Mutations in a minibinder against a Panicoideae Myb/SANT-like domain-containing protein

The target sequence, which may be one domain of the full protein: MVGKGSPKLRMIASGSPKLRRFLPTTSATNKKSSPKCSGVKKSEGSPKVKTRADWNPNLEKSHVDILHEYKDSGYRSDNGWNSEGWNRMVKEFHIRNKYVSYTKAQIQDKEGQLKRDYKMLKEARRQSGSSWNEKRNMVEGPPAMWNNLIVSFPKIKKFRNNKASFPLYDALGEL

The starting binder, 80 residues with three helices: QEELEELSPEELQRLFQRMFRQYFRQQVGEEAFERFYNAYYNDDGDYDDPEAYDAAYEAYLRSWQEFERLFDEYLERRRQ

The site on this Myb/SANT-like protein centers on target Asn56, Pro57 and Asn58, where a loop enters a helix. Binder Phe36, Tyr40, Tyr57, Tyr60, Leu61 and Trp64 gather around this stretch. A second patch forms at target Tyr99, a loop residue met by binder Leu12, Phe16, Phe71, Asp72 and Leu75. Basic target residues add charge pairing: Lys98 with binder Asp72, Arg136 with binder Asp54, and Arg160 and Lys163 with binder Asp46.

All structures and binding effects here are computed, with none measured. Mutations are always in the binder, and each mutant is built on and compared with the current lead, the best design so far.

1. With p.Arg18Phe in helix 1 and p.Asp72Val in helix 3, computed binding goes down. Arg18 only grazes target Phe22, whereas the new ring rests on target Pro24 and Pro35. Val72 still touches target Tyr99 but cannot keep aspartate's hydrogen bond to it or the salt bridge to target Lys98. Those polar losses may outweigh the added packing, though the two mutations are not separated. The starting design remains the current lead.

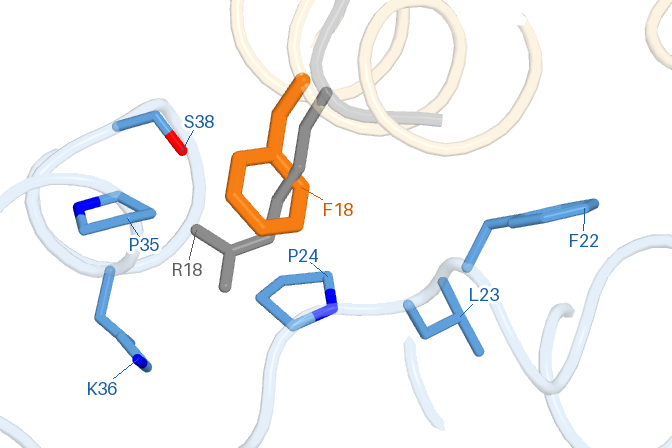
The p.Arg18Phe site near target Phe22, Pro24 and Pro35, with the old binder overlaid on the new pose, the old side chain gray, the new one orange and target residues blue. Each close-up shows one of several predicted models, with close polar atoms joined by dashes; a bond that most other predictions lack is treated as absent in the text.

2. The helix 3 mutation p.Asp54Tyr leaves predicted binding about the same and is not kept. A salt bridge with target Arg136 gives way to packing against that residue. Aromatic rings can lie favorably against arginine, so one interaction may be substituting for the other.

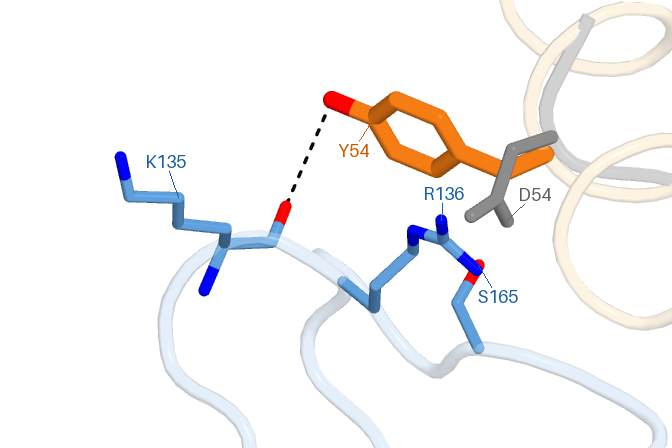
An overlay of p.Asp54Tyr beside target Lys135, Arg136 and Ser165.

3. In the loop before helix 1, p.Leu7Tyr brings a large predicted gain and becomes the current lead. Neither side chain has a steady target contact, so direct packing does not explain it. The pose shifts: binder Met19, Gln26 and Phe67 now meet target Leu23, Phe22 and Leu19, respectively, while some contacts go, including binder Tyr41's hydrogen bond to target Asp54. The benefit may come indirectly, through this hydrophobic stretch of the target.

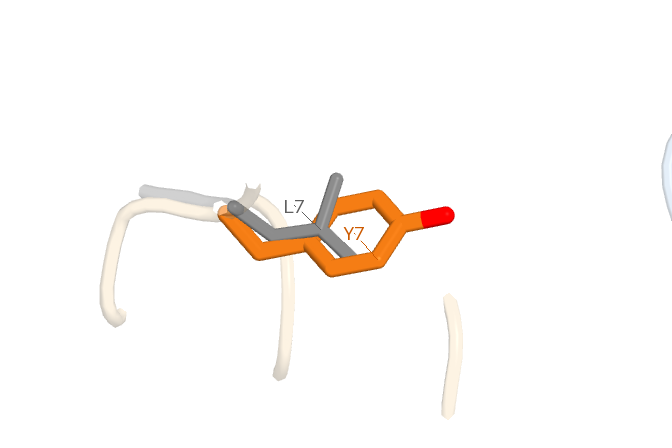
An overlay of p.Leu7Tyr, with no target residue near enough to draw.

4. Combining p.Pro50Trp and p.Tyr74Ser, toward opposite ends of helix 3, makes the modelled interaction much weaker. Trp50 lies against target Lys135 and Arg136 but lacks proline's backbone hydrogen bond to the latter. Position 74 only brushes target Leu19 and Leu23 with either side chain. Elsewhere, binder Gln22 and Gln26 leave target Phe22, and binder Phe67 leaves target Leu19, which may account for the loss.

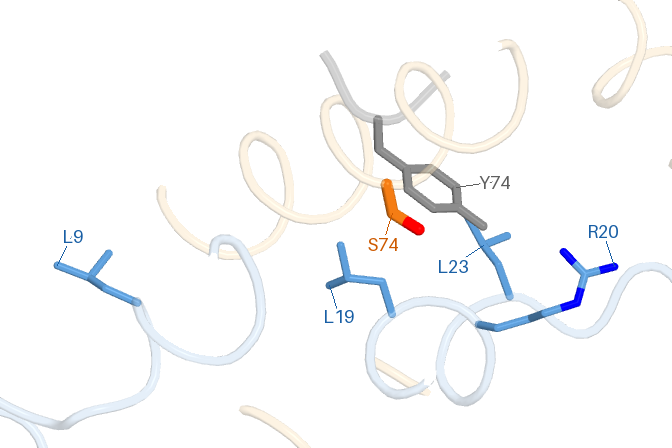
The p.Tyr74Ser site with target Leu9, Leu19, Arg20 and Leu23.

5. The mutant carrying p.Tyr40Phe in helix 2 and p.Asp54Ser in helix 3 is far less likely to bind, by the model. Phe40 preserves the packing on target Asn56 and Pro57, but without a hydroxyl it loses hydrogen bonds to target Glu60 and the target Asn56 backbone. Ser54 gives up the salt bridge to target Arg136 and a hydrogen bond to target Ser165. Either set of polar losses could be responsible.

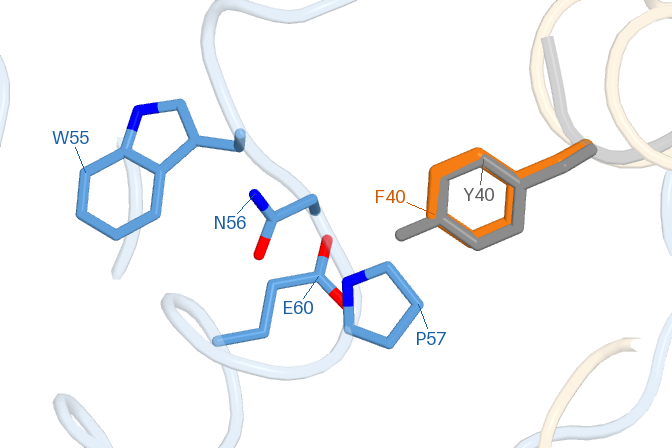
An overlay of p.Tyr40Phe against target Trp55, Asn56, Pro57 and Glu60.

6. Computed binding goes up with p.Gln22Glu in helix 1 and p.Tyr47Phe in the loop before helix 3, and both enter the current lead. The local contacts explain little: Glu22 touches target Phe22 less than glutamine does, and Phe47 just reaches target Asn162, where tyrosine has no steady partner. In the shifted pose, binder Glu51 gains a salt bridge with target Arg136, a possible contributor.

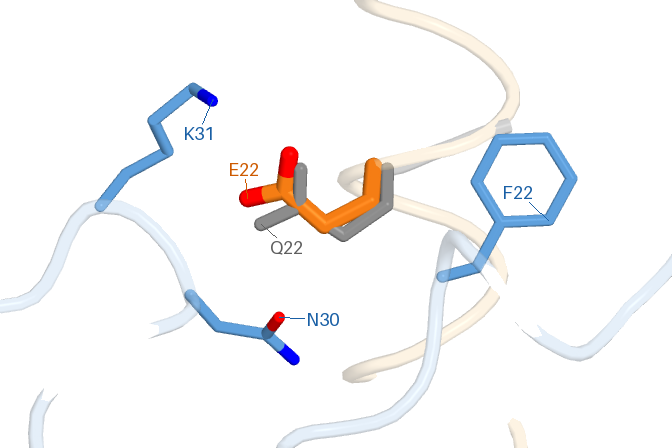
An overlay of p.Gln22Glu near target Phe22, Asn30 and Lys31.

7. Pairing the reversion p.Tyr7Leu with p.Leu61Met in helix 3 gives a predicted loss. Met61 keeps leucine's packing on target Pro57 and Asn58 and its backbone hydrogen bond to the latter, and also reaches target Lys61. Position 7 has no steady contact either way. Given mutant 3, removing the tyrosine is the likelier cause.

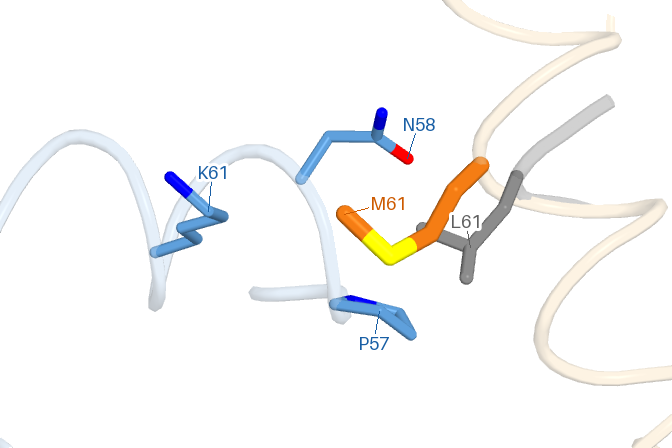
The p.Leu61Met site with target Pro57, Asn58 and Lys61.

8. Together, p.Tyr7Trp and p.Leu75Val make little difference to computed binding, so the current lead stands. Tryptophan, like tyrosine, finds no lasting target partner. Late in helix 3, the shorter Val75 nearly loses leucine's contact with target Tyr99. That contact may be dispensable, unless the tryptophan offsets its loss.

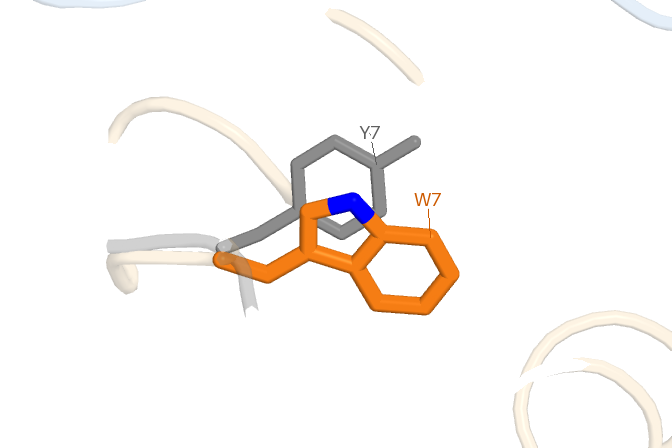
An overlay of p.Tyr7Trp, with no target residue within drawing range.

9. The modelled interaction gets much weaker with p.Gln17Glu in helix 1 and p.Tyr57Ile in helix 3. Position 17 loses only glancing contacts with target Asp54, Val100 and Tyr102. Tyr57 rests against target Pro57 and Pro167, while isoleucine scarcely reaches the first. The links from binder Tyr40 to target Glu60 and binder Glu51 to target Arg136 also break. Aromatic faces suit proline rings, making position 57 the stronger suspect, although it is not tested alone.

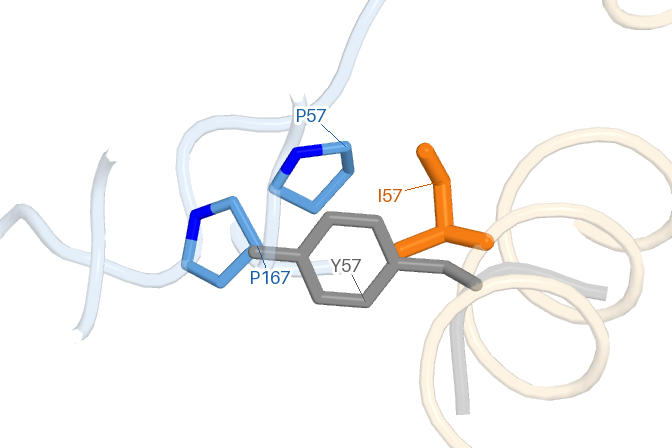
The p.Tyr57Ile site with target Pro57 and Pro167.

10. Predicted binding holds roughly steady under two loop mutations, p.Tyr7Leu and p.Asp46Glu, and neither is retained. Either acid at position 46 only skims target Lys163, and position 7 still lacks a steady contact. Binder Glu51 loses its salt bridge to target Arg136, suggesting that the bridge is not essential. The contacts do not explain why Leu7 is tolerated in this combination.

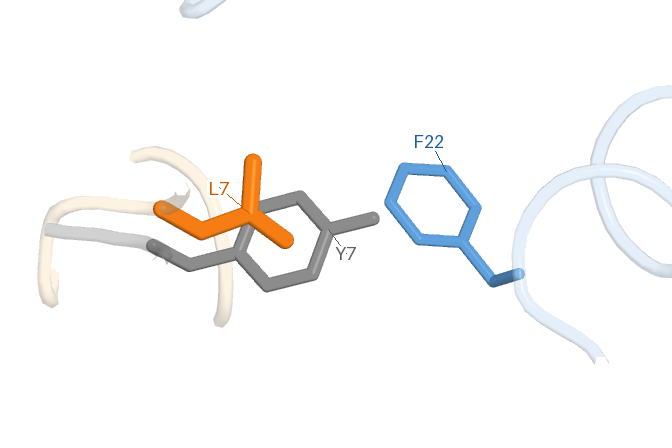
An overlay of p.Tyr7Leu with target Phe22.

11. On its own, p.Leu61Met leaves the modelled interaction essentially unchanged, and the current lead keeps leucine. Methionine again preserves the contacts with target Pro57 and Asn58 and adds target Lys61, to no evident benefit. This supports attributing the loss in mutant 7 to the change at position 7.

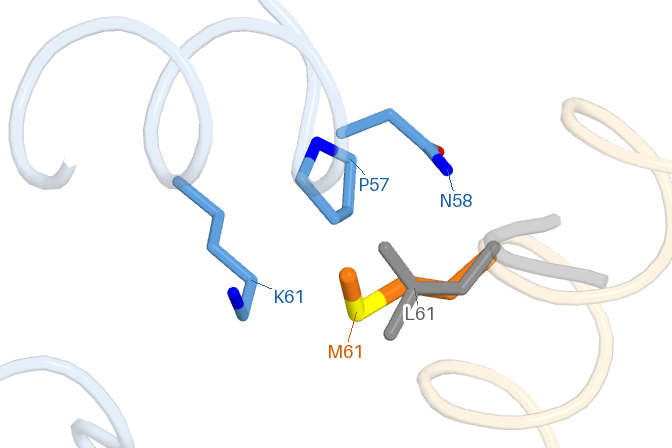
Target Pro57, Asn58 and Lys61 around binder p.Leu61Met.

12. A large predicted loss follows p.Arg18Tyr in helix 1 and p.Tyr53Phe in helix 3. Tyr18 settles on target Phe22 and Pro24, where arginine only grazes the proline. Phe53 loses tyrosine's packing on target Ala164 and merely brushes target Ser165. Hydrogen bonds from binder Asp43 to target Lys163 and binder Tyr60 to target Asn56 also disappear. As in mutant 1, extra aromatic packing at position 18 accompanies a loss, but a second mutation obscures the cause.

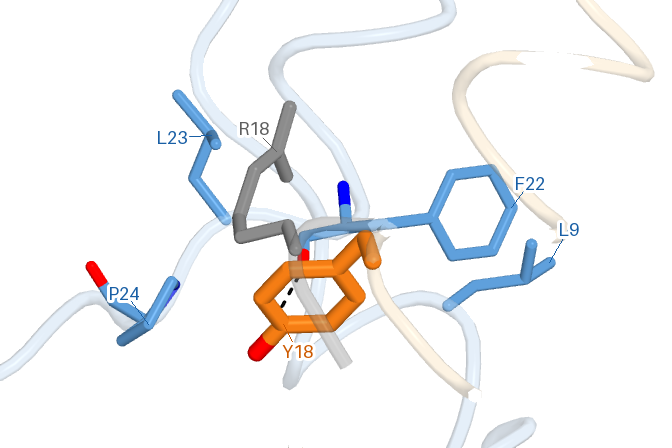
The p.Arg18Tyr site with target Leu9, Phe22, Leu23 and Pro24.

13. With p.Tyr7Asp and p.Pro50Glu, computed binding goes down sharply. Glu50 retains proline's packing on target Arg136 and Asn162, adding a salt bridge to the first and a hydrogen bond to the second. However, binder Glu51 loses target Arg136, and binder Leu12 comes off target Tyr99. Asp7 has no steady contact. The new bridge may simply displace the old one, while losing the ring at 7 or the rigid proline at 50 could alter the binder's shape.

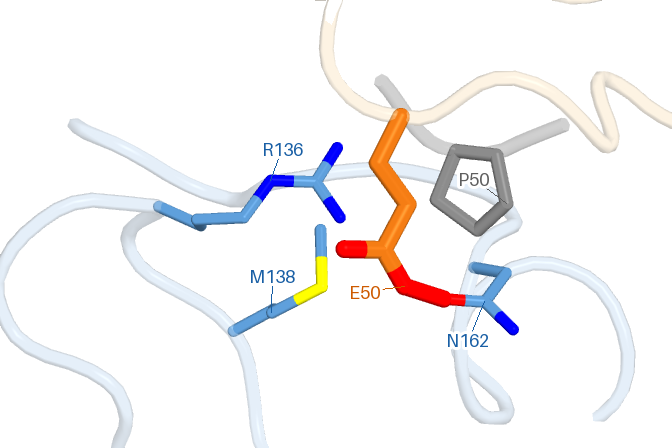
The p.Pro50Glu site with target Arg136, Met138 and Asn162.

14. The combination of p.Arg35Ala in helix 2 and p.Leu61Met is more likely to bind, by the model, and becomes the current lead. Position 35 has no steady target contact before or after, and Met61 makes the same contacts as leucine. Since p.Leu61Met alone is neutral, the gain probably needs Ala35. The loop before helix 3 changes its grip: binder Asp44 and Phe47 gain backbone hydrogen bonds to target Arg160 and Lys163, respectively, and the Phe47 ring's position also brings packing on target Ala164. In exchange, binder Asp43 loses its bond to target Lys163, and binder Pro50 and Glu51 stop packing against target Arg136.

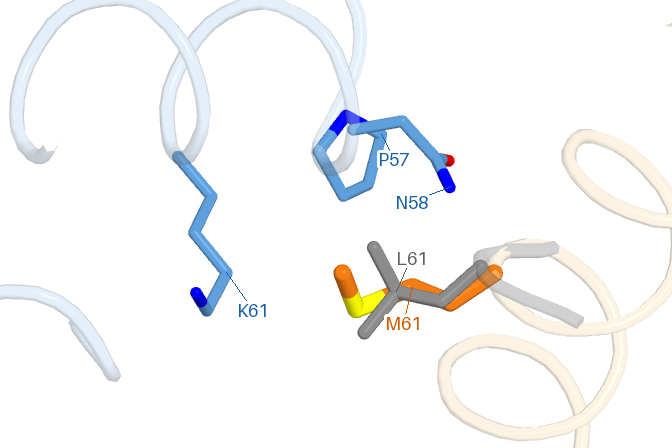
Binder p.Leu61Met beside target Pro57, Asn58 and Lys61.

15. Near the binder's amino terminus, p.Glu5Tyr weakens the modelled interaction. Neither residue holds a target contact, so the effect appears indirect. The backbone hydrogen bonds of binder Asp44 and Phe47 vanish, and binder Glu22 leaves target Phe22. New packing elsewhere, including binder Tyr74 on target Ala13, seems not to compensate.

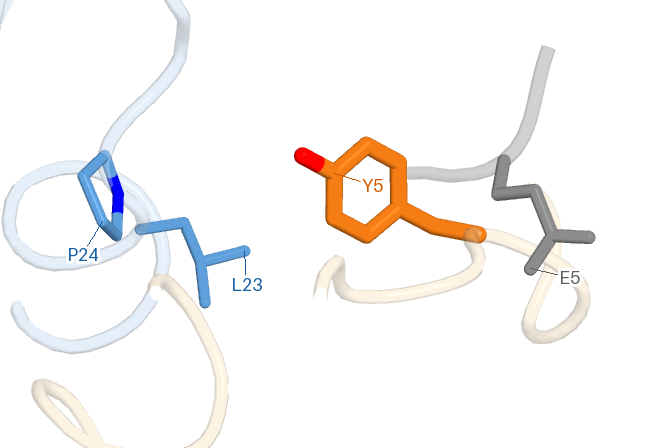
An overlay of p.Glu5Tyr with target Leu23 and Pro24.

16. Introducing p.Glu6Asp and p.Met61Phe produces a large predicted loss. Loop position 6 has no steady contact with either acid. Phe61 keeps methionine's contacts with target Pro57 and Asn58 and adds target Lys61, yet the binder loop loses its backbone hydrogen bonds to target Arg160 and Lys163. A rigid ring at the center may push the binder into a poorer pose, though Asp6 cannot be excluded.

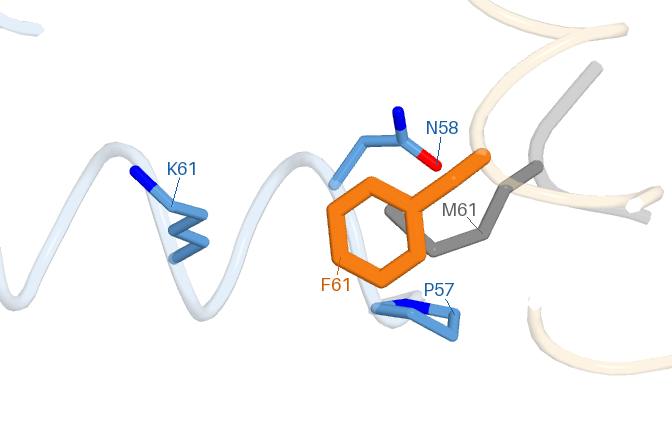
The p.Met61Phe site with target Pro57, Asn58 and Lys61.

17. The neighboring loop mutations p.Tyr7Trp and p.Ser8Asp leave computed binding about level and are not carried forward. Neither position engages the target steadily before or after, although binder Glu22 slips off target Phe22. As in mutant 8, tryptophan looks like an acceptable substitute for Tyr7.

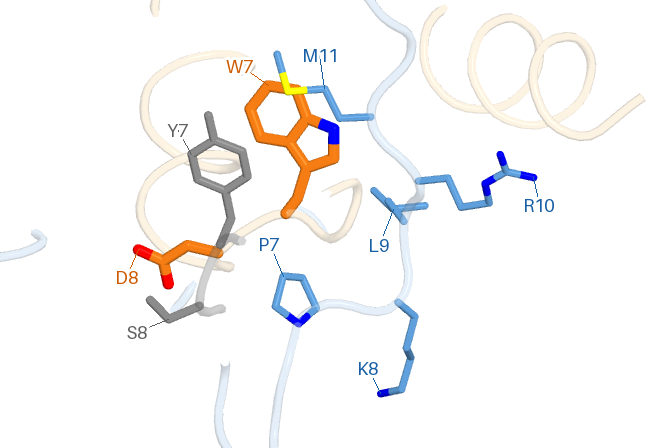
The p.Tyr7Trp and p.Ser8Asp sites with target Pro7 through Met11.

18. With p.Tyr7Phe and p.Asn42Val, the design is much less likely to bind, by the model. Neither ring at position 7 has a steady contact. In the loop after helix 2, Val42 loses asparagine's faint touch on target Lys158. Binder Phe36 leaves target Pro57, and the backbone hydrogen bonds of binder Asp44 and Phe47 go, although binder Asp43 regains one to target Lys163. Branched valine may disfavor a loop shape that asparagine allows, but the missing Tyr7 hydroxyl could also matter.

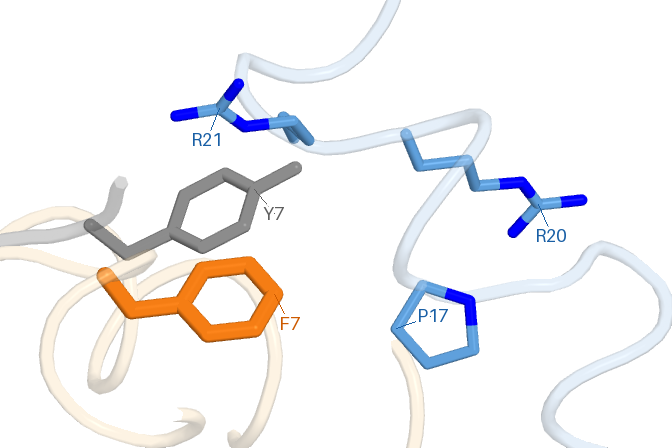
An overlay of p.Tyr7Phe with target Pro17, Arg20 and Arg21.

The best design overall is mutant 14, with far stronger predicted binding than the start and a confidently modelled interface. It carries p.Leu7Tyr, p.Gln22Glu, p.Arg35Ala, p.Tyr47Phe and p.Leu61Met.

Its sequence: QEELEEYSPEELQRLFQRMFREYFRQQVGEEAFEAFYNAYYNDDGDFDDPEAYDAAYEAYMRSWQEFERLFDEYLERRRQ

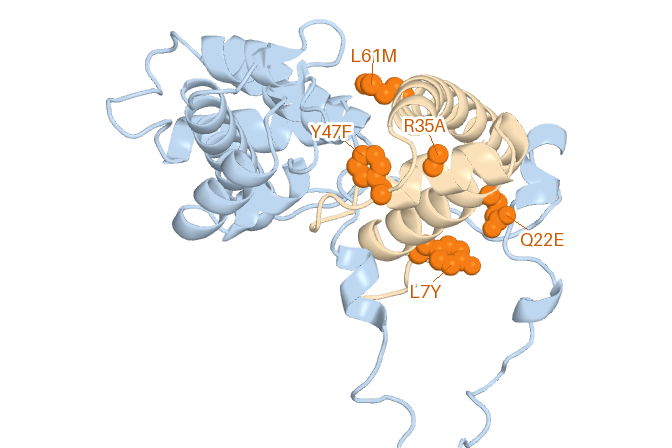
The whole final complex, with the target pale blue, the binder pale orange and side chains that differ from the start as orange spheres.

Against this target, the predictions favor an aromatic cluster around target Asn56 to Asn58, supplied by binder Phe36, Tyr40, Tyr57, Tyr60 and Trp64, with leucine or methionine at 61. The hydroxyl of binder Tyr40 and the ring of binder Tyr57 look worth preserving, though the evidence comes from double mutants. Target Tyr99 takes hydrophobic partners at binder positions 12, 16, 71 and, less stringently, 75, while binder Asp72 bonds to both it and target Lys98. Binder Met19, Tyr23, Gln26 and Phe67 help cover the hydrophobic stretch from target Leu19 to Leu23.

On the target's basic face, the predictions favor a loop that offers backbone hydrogen bonds from binder Asp44 and Phe47, along with aspartate or tyrosine at 54 beside target Arg136. Away from steady contact, they favor tyrosine or tryptophan at binder position 7, and Ala35 in the company of Met61.

They disfavor tyrosine at binder position 5 and, with the uncertainty of paired mutations, aromatics at 18 or 61, valine at 42, and the tested replacements of Pro50, Tyr53 and Tyr74. An added local contact often comes with losses elsewhere, so each mutation is best judged across the whole modelled interface.